The starting design is a 70-residue helical minibinder that sits mainly against the helices of its target, a CBS domain-containing protein from Chloroflexota. None of these binders was made or assayed, so all structures and outcomes are computed.

Target sequence: MAHQVKDWMSSPVIVIDPDSCVNYALTLMRRRRIHSLVVVLNDSESRYGILTSTDIRNKILAAERQPAEVAVREIMTAPVLTAQADWSLTECSRRMQAAHINHMPVVDENNQLVGIISTTDLFVAAEEIGWEGNP

Starting binder sequence: MSAEEIANMSNEEFLRYLLREYEYRAEKSPNGEELRAIIRFLYYTLDNGDDFDFDFYDFAEYIMRRRRRR

Here is the predicted structure of the unmutated complex.
């Protein structure tokens, strides 16, 4: 049986408002020990962005900006493609590669946000799945 | 793999070492086609210089701990 996004994604997903300041995003990432946030643009339309620690490093720290003075919407990647919770990891990997992206919000059959899938999650999956056939 | 061996590798060297091992496992695995698709994407990410947004030491420790128990 194929492995699915919902079984390997990070959940619950941690979200942030696009009008929040970047310093709050940093605090949230630190407290939760995470490196990416889903930015909710319009939840009823499944419109999301992604903010990563790499975005902050490149767009705030390298640019010598003050995180408290910058809104998340100014540095996030948006809009972003979503993954379906029931996709296989094969499909997810192919979609991420074709779109040149490393993170996708995950929605269920009702278009409800349920998680985030990333390259980190796929590395963990490769490690664990590699052992399943070779105890 | 020991903590000393990990300390002597760059982050990219360690991740590429893991991917080579995953390729070997994929050749012998009933999940081989699935693994190869994932591995291909992960190589693509590394080859394009993309950063992995995780705590590298936490990830390396996770890998070492899991393997000690197998």
């Amino acid at each position: 049986m194929a492995h699915q996004v919902k079984d390997w994604m990070s959940s619950p997903v941690i979200v942030i408002d696009p009008d929040s300041c970047v310093n709050y995003a940093l605090t949230l990432m630190r407290r939760r020990r995470i490196h990416s946030l889903v930015v909710v643009l319009n939840d009823s339309e499944s419109r999301y962005g992604i903010l990563t620690s790499t975005d902050i490093r490149n767009k705030i720290l390298a640019a010598e900006r003050q995180p408290a003075e910058v809104a998340v919407r100014e540095i996030m990647t948006a809009p972003v493609l979503t993954a379906q919770a029931d996709w296989s990891l094969t499909e997810c990997s192919r979609r991420m590669q074709a779109a040149h992206i490393n993170h996708m919000p995950v929605v269920d059959e009702n278009n409800q946000l349920v998680g985030i899938i990333s390259t980190t999650d796929l590395f963990v999956a490769a490690e664990e799945i590699g052992w399943e056939g070779n105890p | 793999m020991s903590a000393e061996e990990i300390a002597n590798m760059s982050n990219e060297e360690f991740l590429r070492y893991l991917l080579r091992e995953y390729e070997y496992r994929a050749e012998k695995s009933p999940n081989g086609e699935e693994l190869r698709a994932i591995i291909r994407f992960l190589y693509y990410t590394l080859d394009n210089g993309d950063d992995f947004d995780f705590d590298f030491y936490d990830f390396a420790e996770y890998i070492m701990r899991r393997r000690r128990r197998r």

The binder's Leu15, Leu18, Leu19 and Tyr22 (helix 2), Leu42 (helix 3), Phe52 (a loop) and Phe59 (helix 4) gather around target Phe123. Helix 3 also lies along target Leu89, Ser93, Met96 and Gln97. Loop aspartates meet polar target residues, including Arg57, while the arginines of helix 4 pair with target Glu127 and Glu128.

Each mutant is built from and compared with the current lead, initially this design. All changes are in the binder.

## Mutant 1

Q: What do Phe41Leu in helix 3 and Phe54Ile in the following loop do?

A: The ranking is about level, and neither is kept. Leu41 retains the ring's contacts with target Ser93, Met96, Gln97 and Thr119, though not Leu122. Ile54 takes over the contact with target Thr120. Aliphatic side chains seem able to do much of these rings' work.

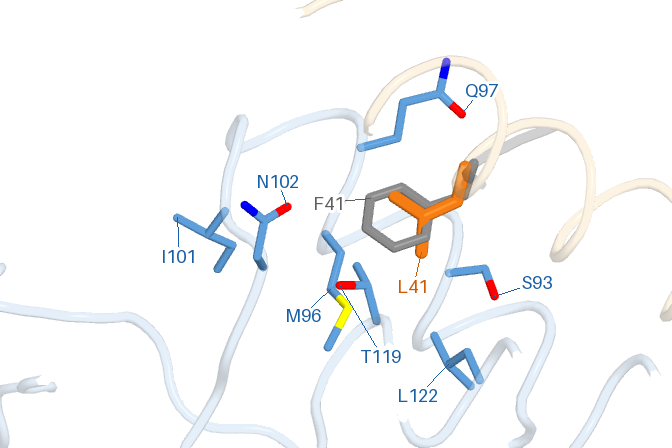
Phe41Leu beside target Ser93, Met96, Gln97 and Thr119, with the old side chain gray, the new one orange and target residues blue. Only one of the repeated predictions is pictured each time, with dashes for its possible hydrogen bonds; the text counts only contacts that most of the models share.

## Mutant 2

Q: How does Leu18Glu in helix 2 fare with the loop change Ser29Val?

A: The predicted effect is strongly negative. Leu18 lies against target Phe123, whereas Glu18 puts a negative charge near target Glu127. Lost hydrophobic contact and repulsion probably outweigh Val29's new contact with target Gly130, though the changes are not separated.

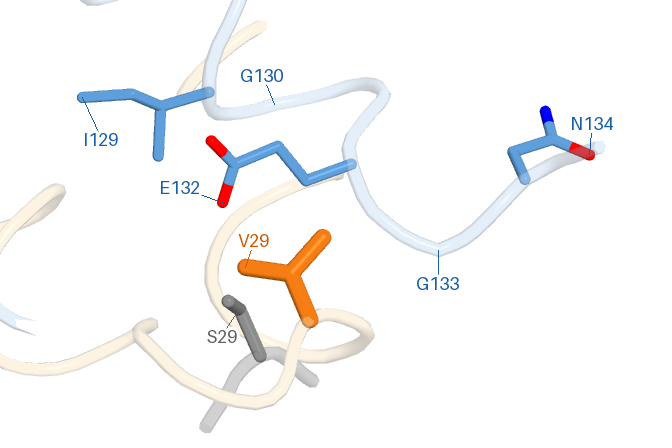
Ser29Val near target Gly130, Gly133 and Asn134.

## Mutant 3

Q: What follows from Leu15Tyr in helix 2 and Leu42Phe in helix 3?

A: This mutant ranks far worse. Both leucines touch target Phe123, and Leu42 also meets target Leu122. Larger rings may crowd this cluster, but the mutant cannot be placed reliably, so its contacts are unknown.

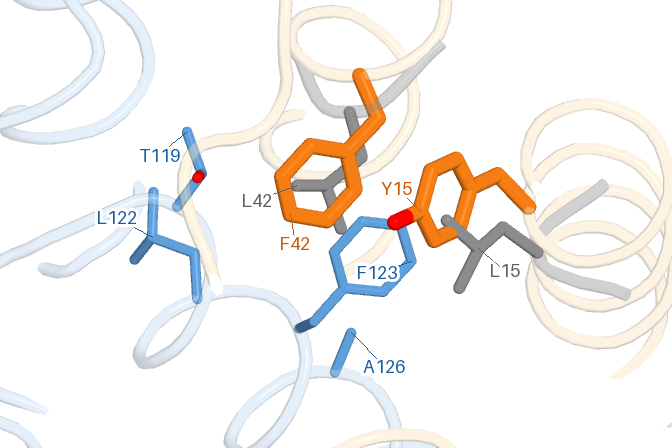
Leu42Phe and Leu15Tyr with target Thr119, Leu122, Phe123 and Ala126.

## Mutant 4

Q: What happens when helix 3 takes Ile38Val and Phe41Val?

A: The pair is computed to be unfavorable. Position 38 keeps target Leu122 but loses Leu89, and position 41 no longer reaches target Thr119 or Leu122. Together, the valines are probably too short to fill this stretch of the interface.

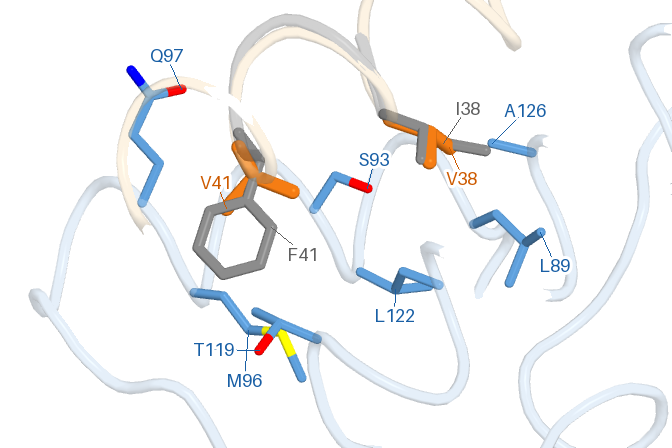
Phe41Val and Ile38Val with target Leu89, Met96, Thr119 and Leu122.

## Mutant 5

Q: How does Phe41Leu do alongside Arg66Tyr in helix 4?

A: The predicted effect is positive, and this becomes the current lead. Leu41 again keeps most of the phenylalanine's contacts. Position 66 trades a salt bridge with target Glu128 for packing against target Glu127, Glu128 and Trp131. Since Phe41Leu also appears in the neutral mutant 1, tyrosine's broad ring may be what helps, but neither change is tried alone.

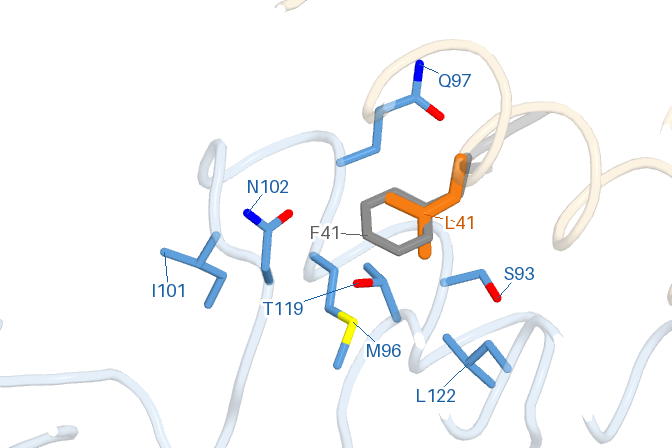
Phe41Leu among target Ser93, Met96, Gln97, Thr119 and Leu122.

## Mutant 6

Q: What comes of Arg25Val in helix 2 with Arg67Phe in helix 4?

A: They are computed to be highly unfavorable. In the current lead, each arginine forms a salt bridge with target Glu127 and rests against target Trp131. Neither replacement can pair with a charge, a plausible cause, although no dependable model of this complex emerges.

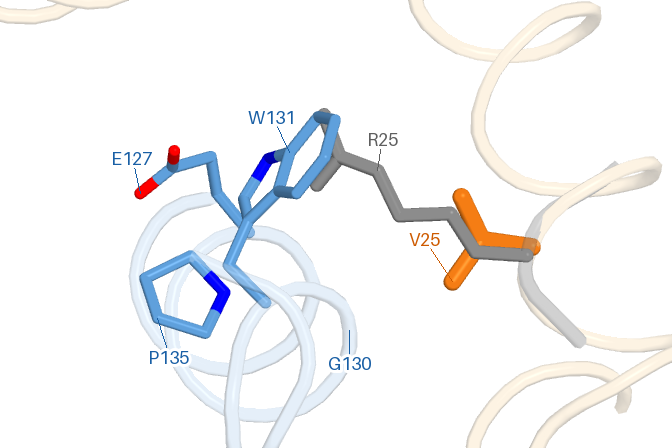
Arg25Val with target Glu127, Gly130, Trp131 and Pro135.

## Mutant 7

Q: Where do Glu34Val in helix 3 and Phe52Asp in the following loop leave the design?

A: It ranks much worse. Val34 gives up hydrogen bonding to target His3 and touches target Leu89 instead. Asp52 makes a backbone hydrogen bond to target Thr54, but the ring's packing against target Thr119 and Phe123 is gone. A carboxylate probably suits that largely nonpolar patch poorly.

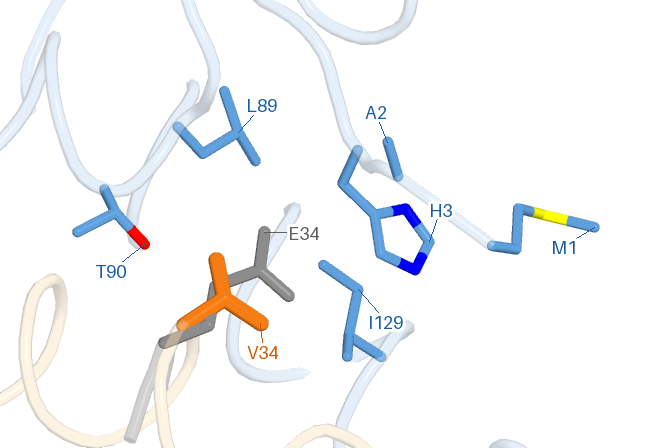
Glu34Val near target His3, Leu89 and Thr90.

## Mutant 8

Q: What is the effect of the loop changes Asn31Val and Phe52Leu?

A: The predicted effect is negative. Val31 loses asparagine's hydrogen bond to target Glu132 and only grazes target Ile129. Leu52 still meets target Phe123 but not Thr119, and neighboring binder Asp53 stops hydrogen bonding to target Thr120. Either change could be responsible.

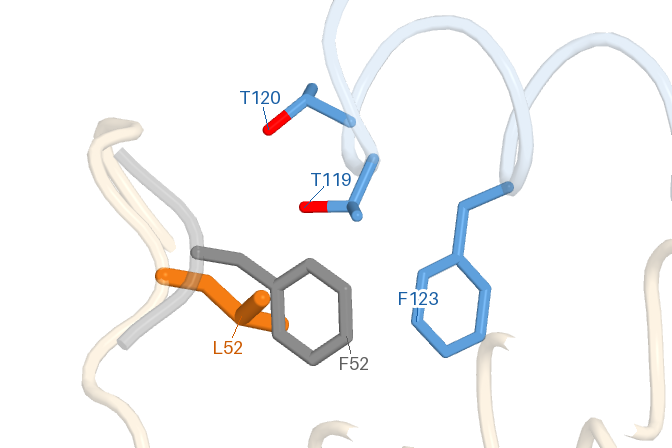
Phe52Leu with target Thr119, Thr120 and Phe123.

## Mutant 9

Q: How do Leu41Tyr in helix 3 and Ile63Arg in helix 4 compare with the current lead?

A: The mutant ranks far worse. Yet Tyr41 adds hydrogen bonds to target Asn102, Thr119 and the Ile101 backbone, and Arg63 replaces packing against target Glu127 with a salt bridge. These gains do not explain the result. Burying polar groups may be costly, or losses elsewhere may matter, such as binder Leu18 leaving target Phe123.

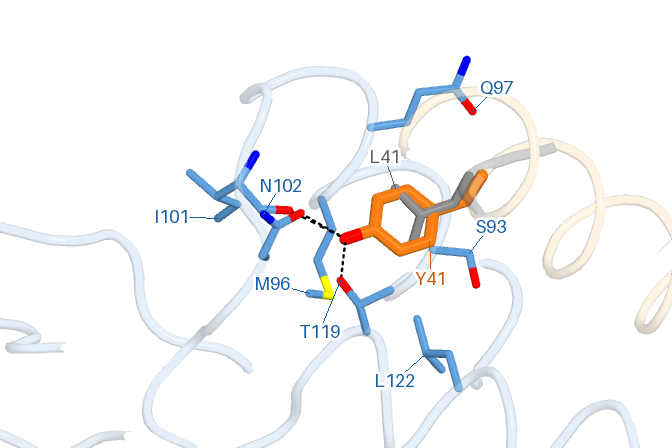
Leu41Tyr with target Met96, Ile101, Asn102 and Thr119.

## Mutant 10

Q: What about Leu18Ala in helix 2 and Phe59Leu in helix 4?

A: A large negative effect is predicted. Both smaller side chains still touch target Phe123, but binder Phe52 no longer does. The cluster may fit more loosely, though the contacts alone hardly account for so large a drop.

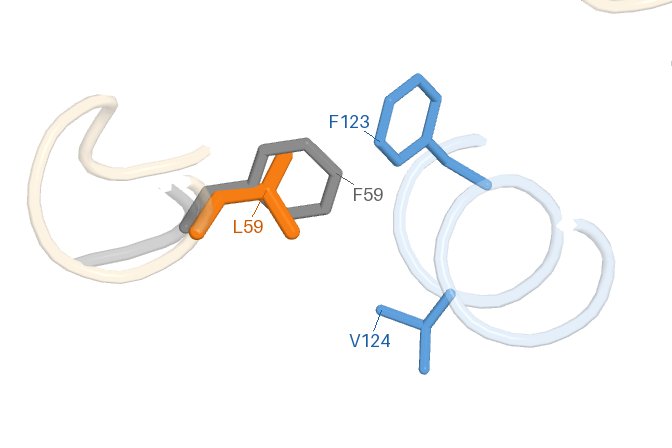
Phe59Leu beside target Phe123 and Val124.

## Mutant 11

Q: What do Glu34Asp in helix 3 and Arg70Gln at the C-terminus do?

A: They are computed to be favorable, and both join the current lead. The shorter Asp34 leaves target His3, rests against target Leu89 and hydrogen bonds to the side chain and backbone of target Thr90. Carboxylates often suit the start of a helix, which may apply here. Gln70 stays against target Trp131 but loses arginine's hydrogen bond to its backbone. The credit belongs to the pair.

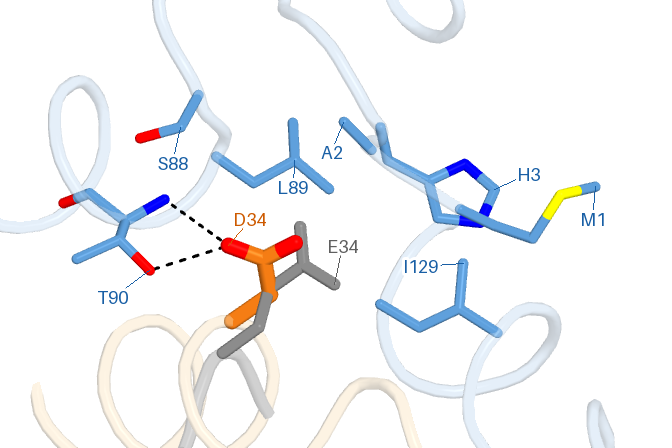
Glu34Asp with target His3, Ser88, Leu89 and Thr90.

## Mutant 12

Q: How does helix 3 fare with Asp34Phe and Ile38Val?

A: The design ranks far worse, and its position on the target is uncertain. Phenylalanine cannot reproduce aspartate's hydrogen bonding to target Thr90, and valine may fall short of target Leu89, as in mutant 4.

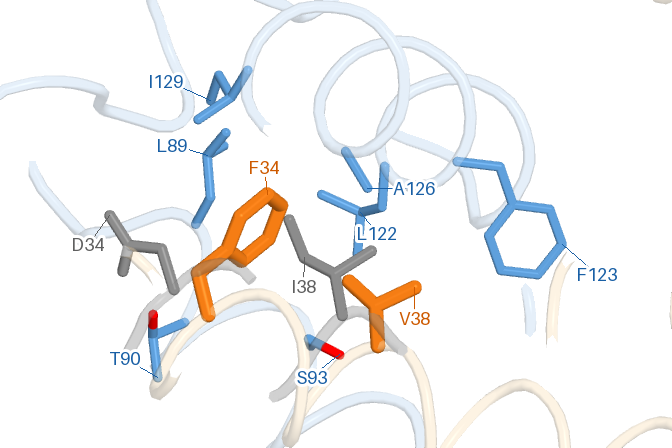
Asp34Phe and Ile38Val with target Leu89, Thr90 and Leu122.

## Mutant 13

Q: What results from Leu18His in helix 2 and Leu42Phe in helix 3?

A: The predicted effect is sharply negative. Both leucines border target Phe123, and no trustworthy arrangement is found for their replacements. Histidine may be too polar and phenylalanine too bulky. Leu42Phe also appears in mutant 3, but is not isolated in either case.

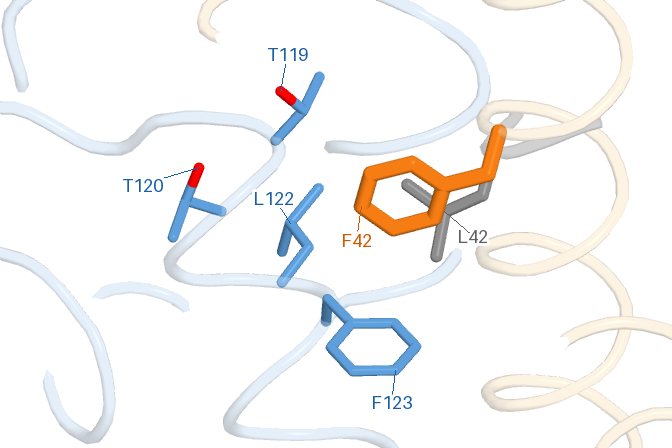
Leu42Phe with target Thr119, Thr120, Leu122 and Phe123.

## Mutant 14

Q: How does Leu15Phe in helix 2 combine with the loop change Asp50Gln?

A: The combination is computed to be unfavorable. Position 15 still touches target Phe123, and position 50 still hydrogen bonds to target Asn102. Binder Pro30 loses contact with target Glu132, but the contacts offer no clear explanation.

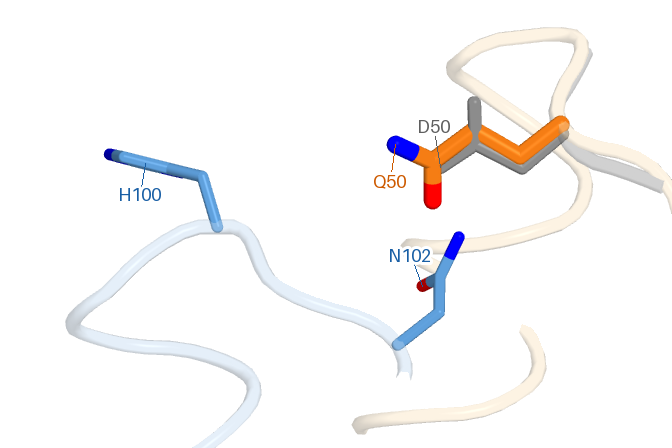
Asp50Gln near target His100 and Asn102.

## Mutant 15

Q: What happens with the loop change Ser29Leu and Tyr66Arg in helix 4?

A: This mutant ranks worse. Leu29, like serine, scarcely reaches the target, while the restored Arg66 touches target Glu128 but not Trp131. That fits a useful role for the tyrosine ring, although binder Pro30 and Asn31 also lose contacts next to Leu29.

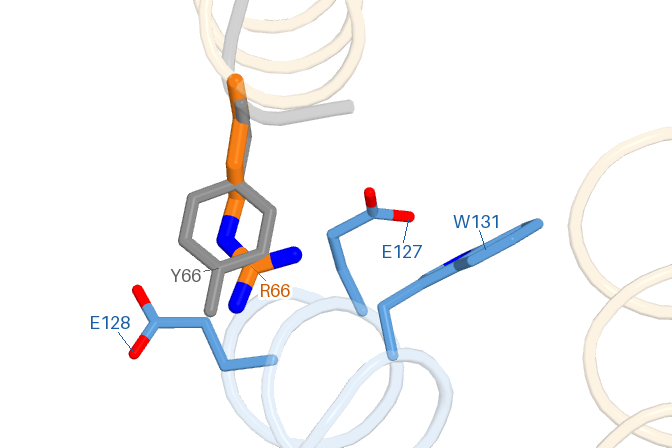
Tyr66Arg with target Glu127, Glu128 and Trp131.

## Mutant 16

Q: What follows when helix 4 takes Ile63Phe and Arg67Glu?

A: The computed result is very unfavorable. Ile63 lies against target Glu127, and Arg67 forms a salt bridge with it while touching target Trp131. Neither replacement holds a consistent contact. Reversing the charge beside an acidic surface likely causes repulsion, and the added ring may also fit poorly.

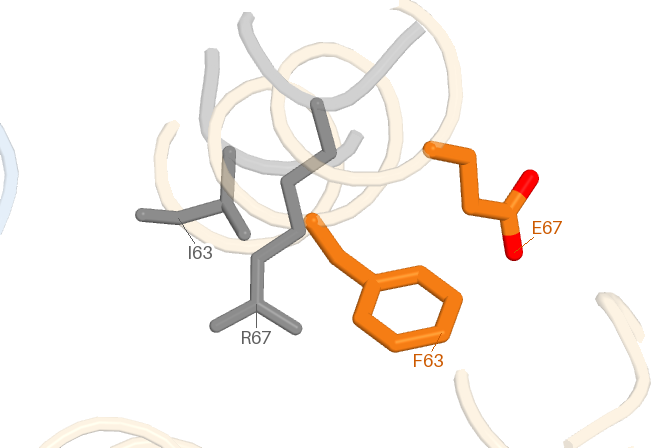
Arg67Glu and Ile63Phe, with the old binder laid onto the new pose.

## Mutant 17

Q: How do Tyr22Val in helix 2 and Ile63Arg in helix 4 fare?

A: They rank much worse. Tyr22 spans target Phe123, Ala126 and Glu127, hydrogen bonding to the last, whereas valine reaches only Ala126. Arg63 loses isoleucine's contact with target Glu127 and finds no lasting partner. Both losses may contribute.

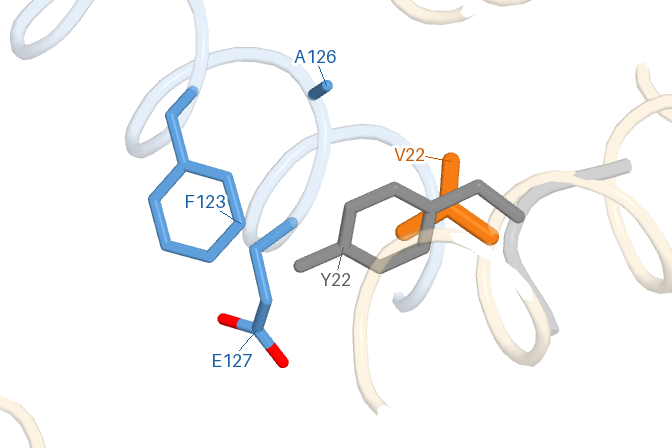
Tyr22Val with target Phe123, Ala126 and Glu127.

## Mutant 18

Q: What is the effect of Tyr22Ser in helix 2 and Leu35Gly in helix 3?

A: The prediction is strongly negative, with no reliable placement of the binder. The original side chains together cover target Phe123, Ala126, Glu127, Ile129 and Gly130. Such small replacements probably leave that surface uncovered, and glycine may also destabilize helix 3.

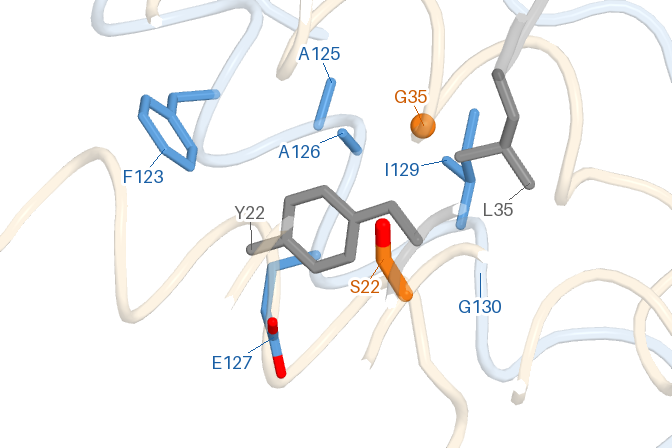
Tyr22Ser and Leu35Gly, laid onto the earlier design's pose, with target Phe123, Ala126, Glu127 and Ile129.

## What the target wants

The best design overall is mutant 11, which carries Glu34Asp, Phe41Leu, Arg66Tyr and Arg70Gln. It ranks better than the start, and its interface is predicted with confidence.

Final binder sequence: MSAEEIANMSNEEFLRYLLREYEYRAEKSPNGEDLRAIIRLLYYTLDNGDDFDFDFYDFAEYIMRYRRRQ

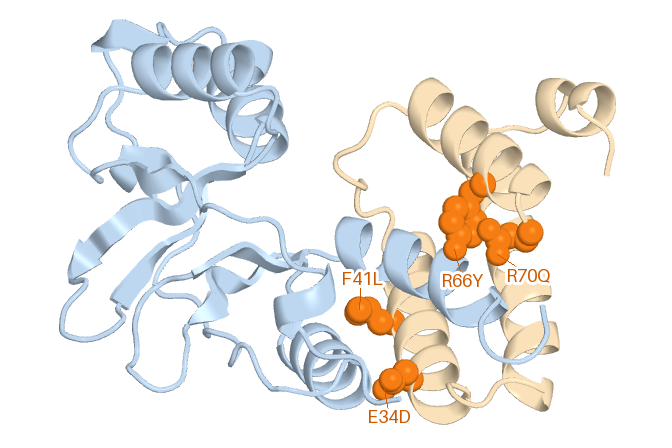
The final complex, with the target pale blue, the binder pale orange and side chains that differ from the start as orange spheres.

Because the changes come in pairs, preferences at single positions are inferences. The predictions favor a snug hydrophobic cluster around target Phe123, built from binder Leu15, Leu18, Leu19, Tyr22, Leu42, Phe52 and Phe59. Along binder helix 3, they favor a short acidic residue at 34 facing target Thr90, leucine at 35, isoleucine at 38, and leucine or phenylalanine at 41. Near target Glu127, Glu128 and Trp131, they favor binder arginines at 25 and 67, isoleucine at 63 and tyrosine at 66, combining opposite charge with broad packing.

The predictions argue against enlarging, shrinking or adding charge to the cluster around target Phe123, trimming the hydrophobic face of helix 3 to valine or glycine, and placing acidic side chains beside target Glu127. They also give no reason to trade a close nonpolar fit for extra hydrogen bonds or salt bridges.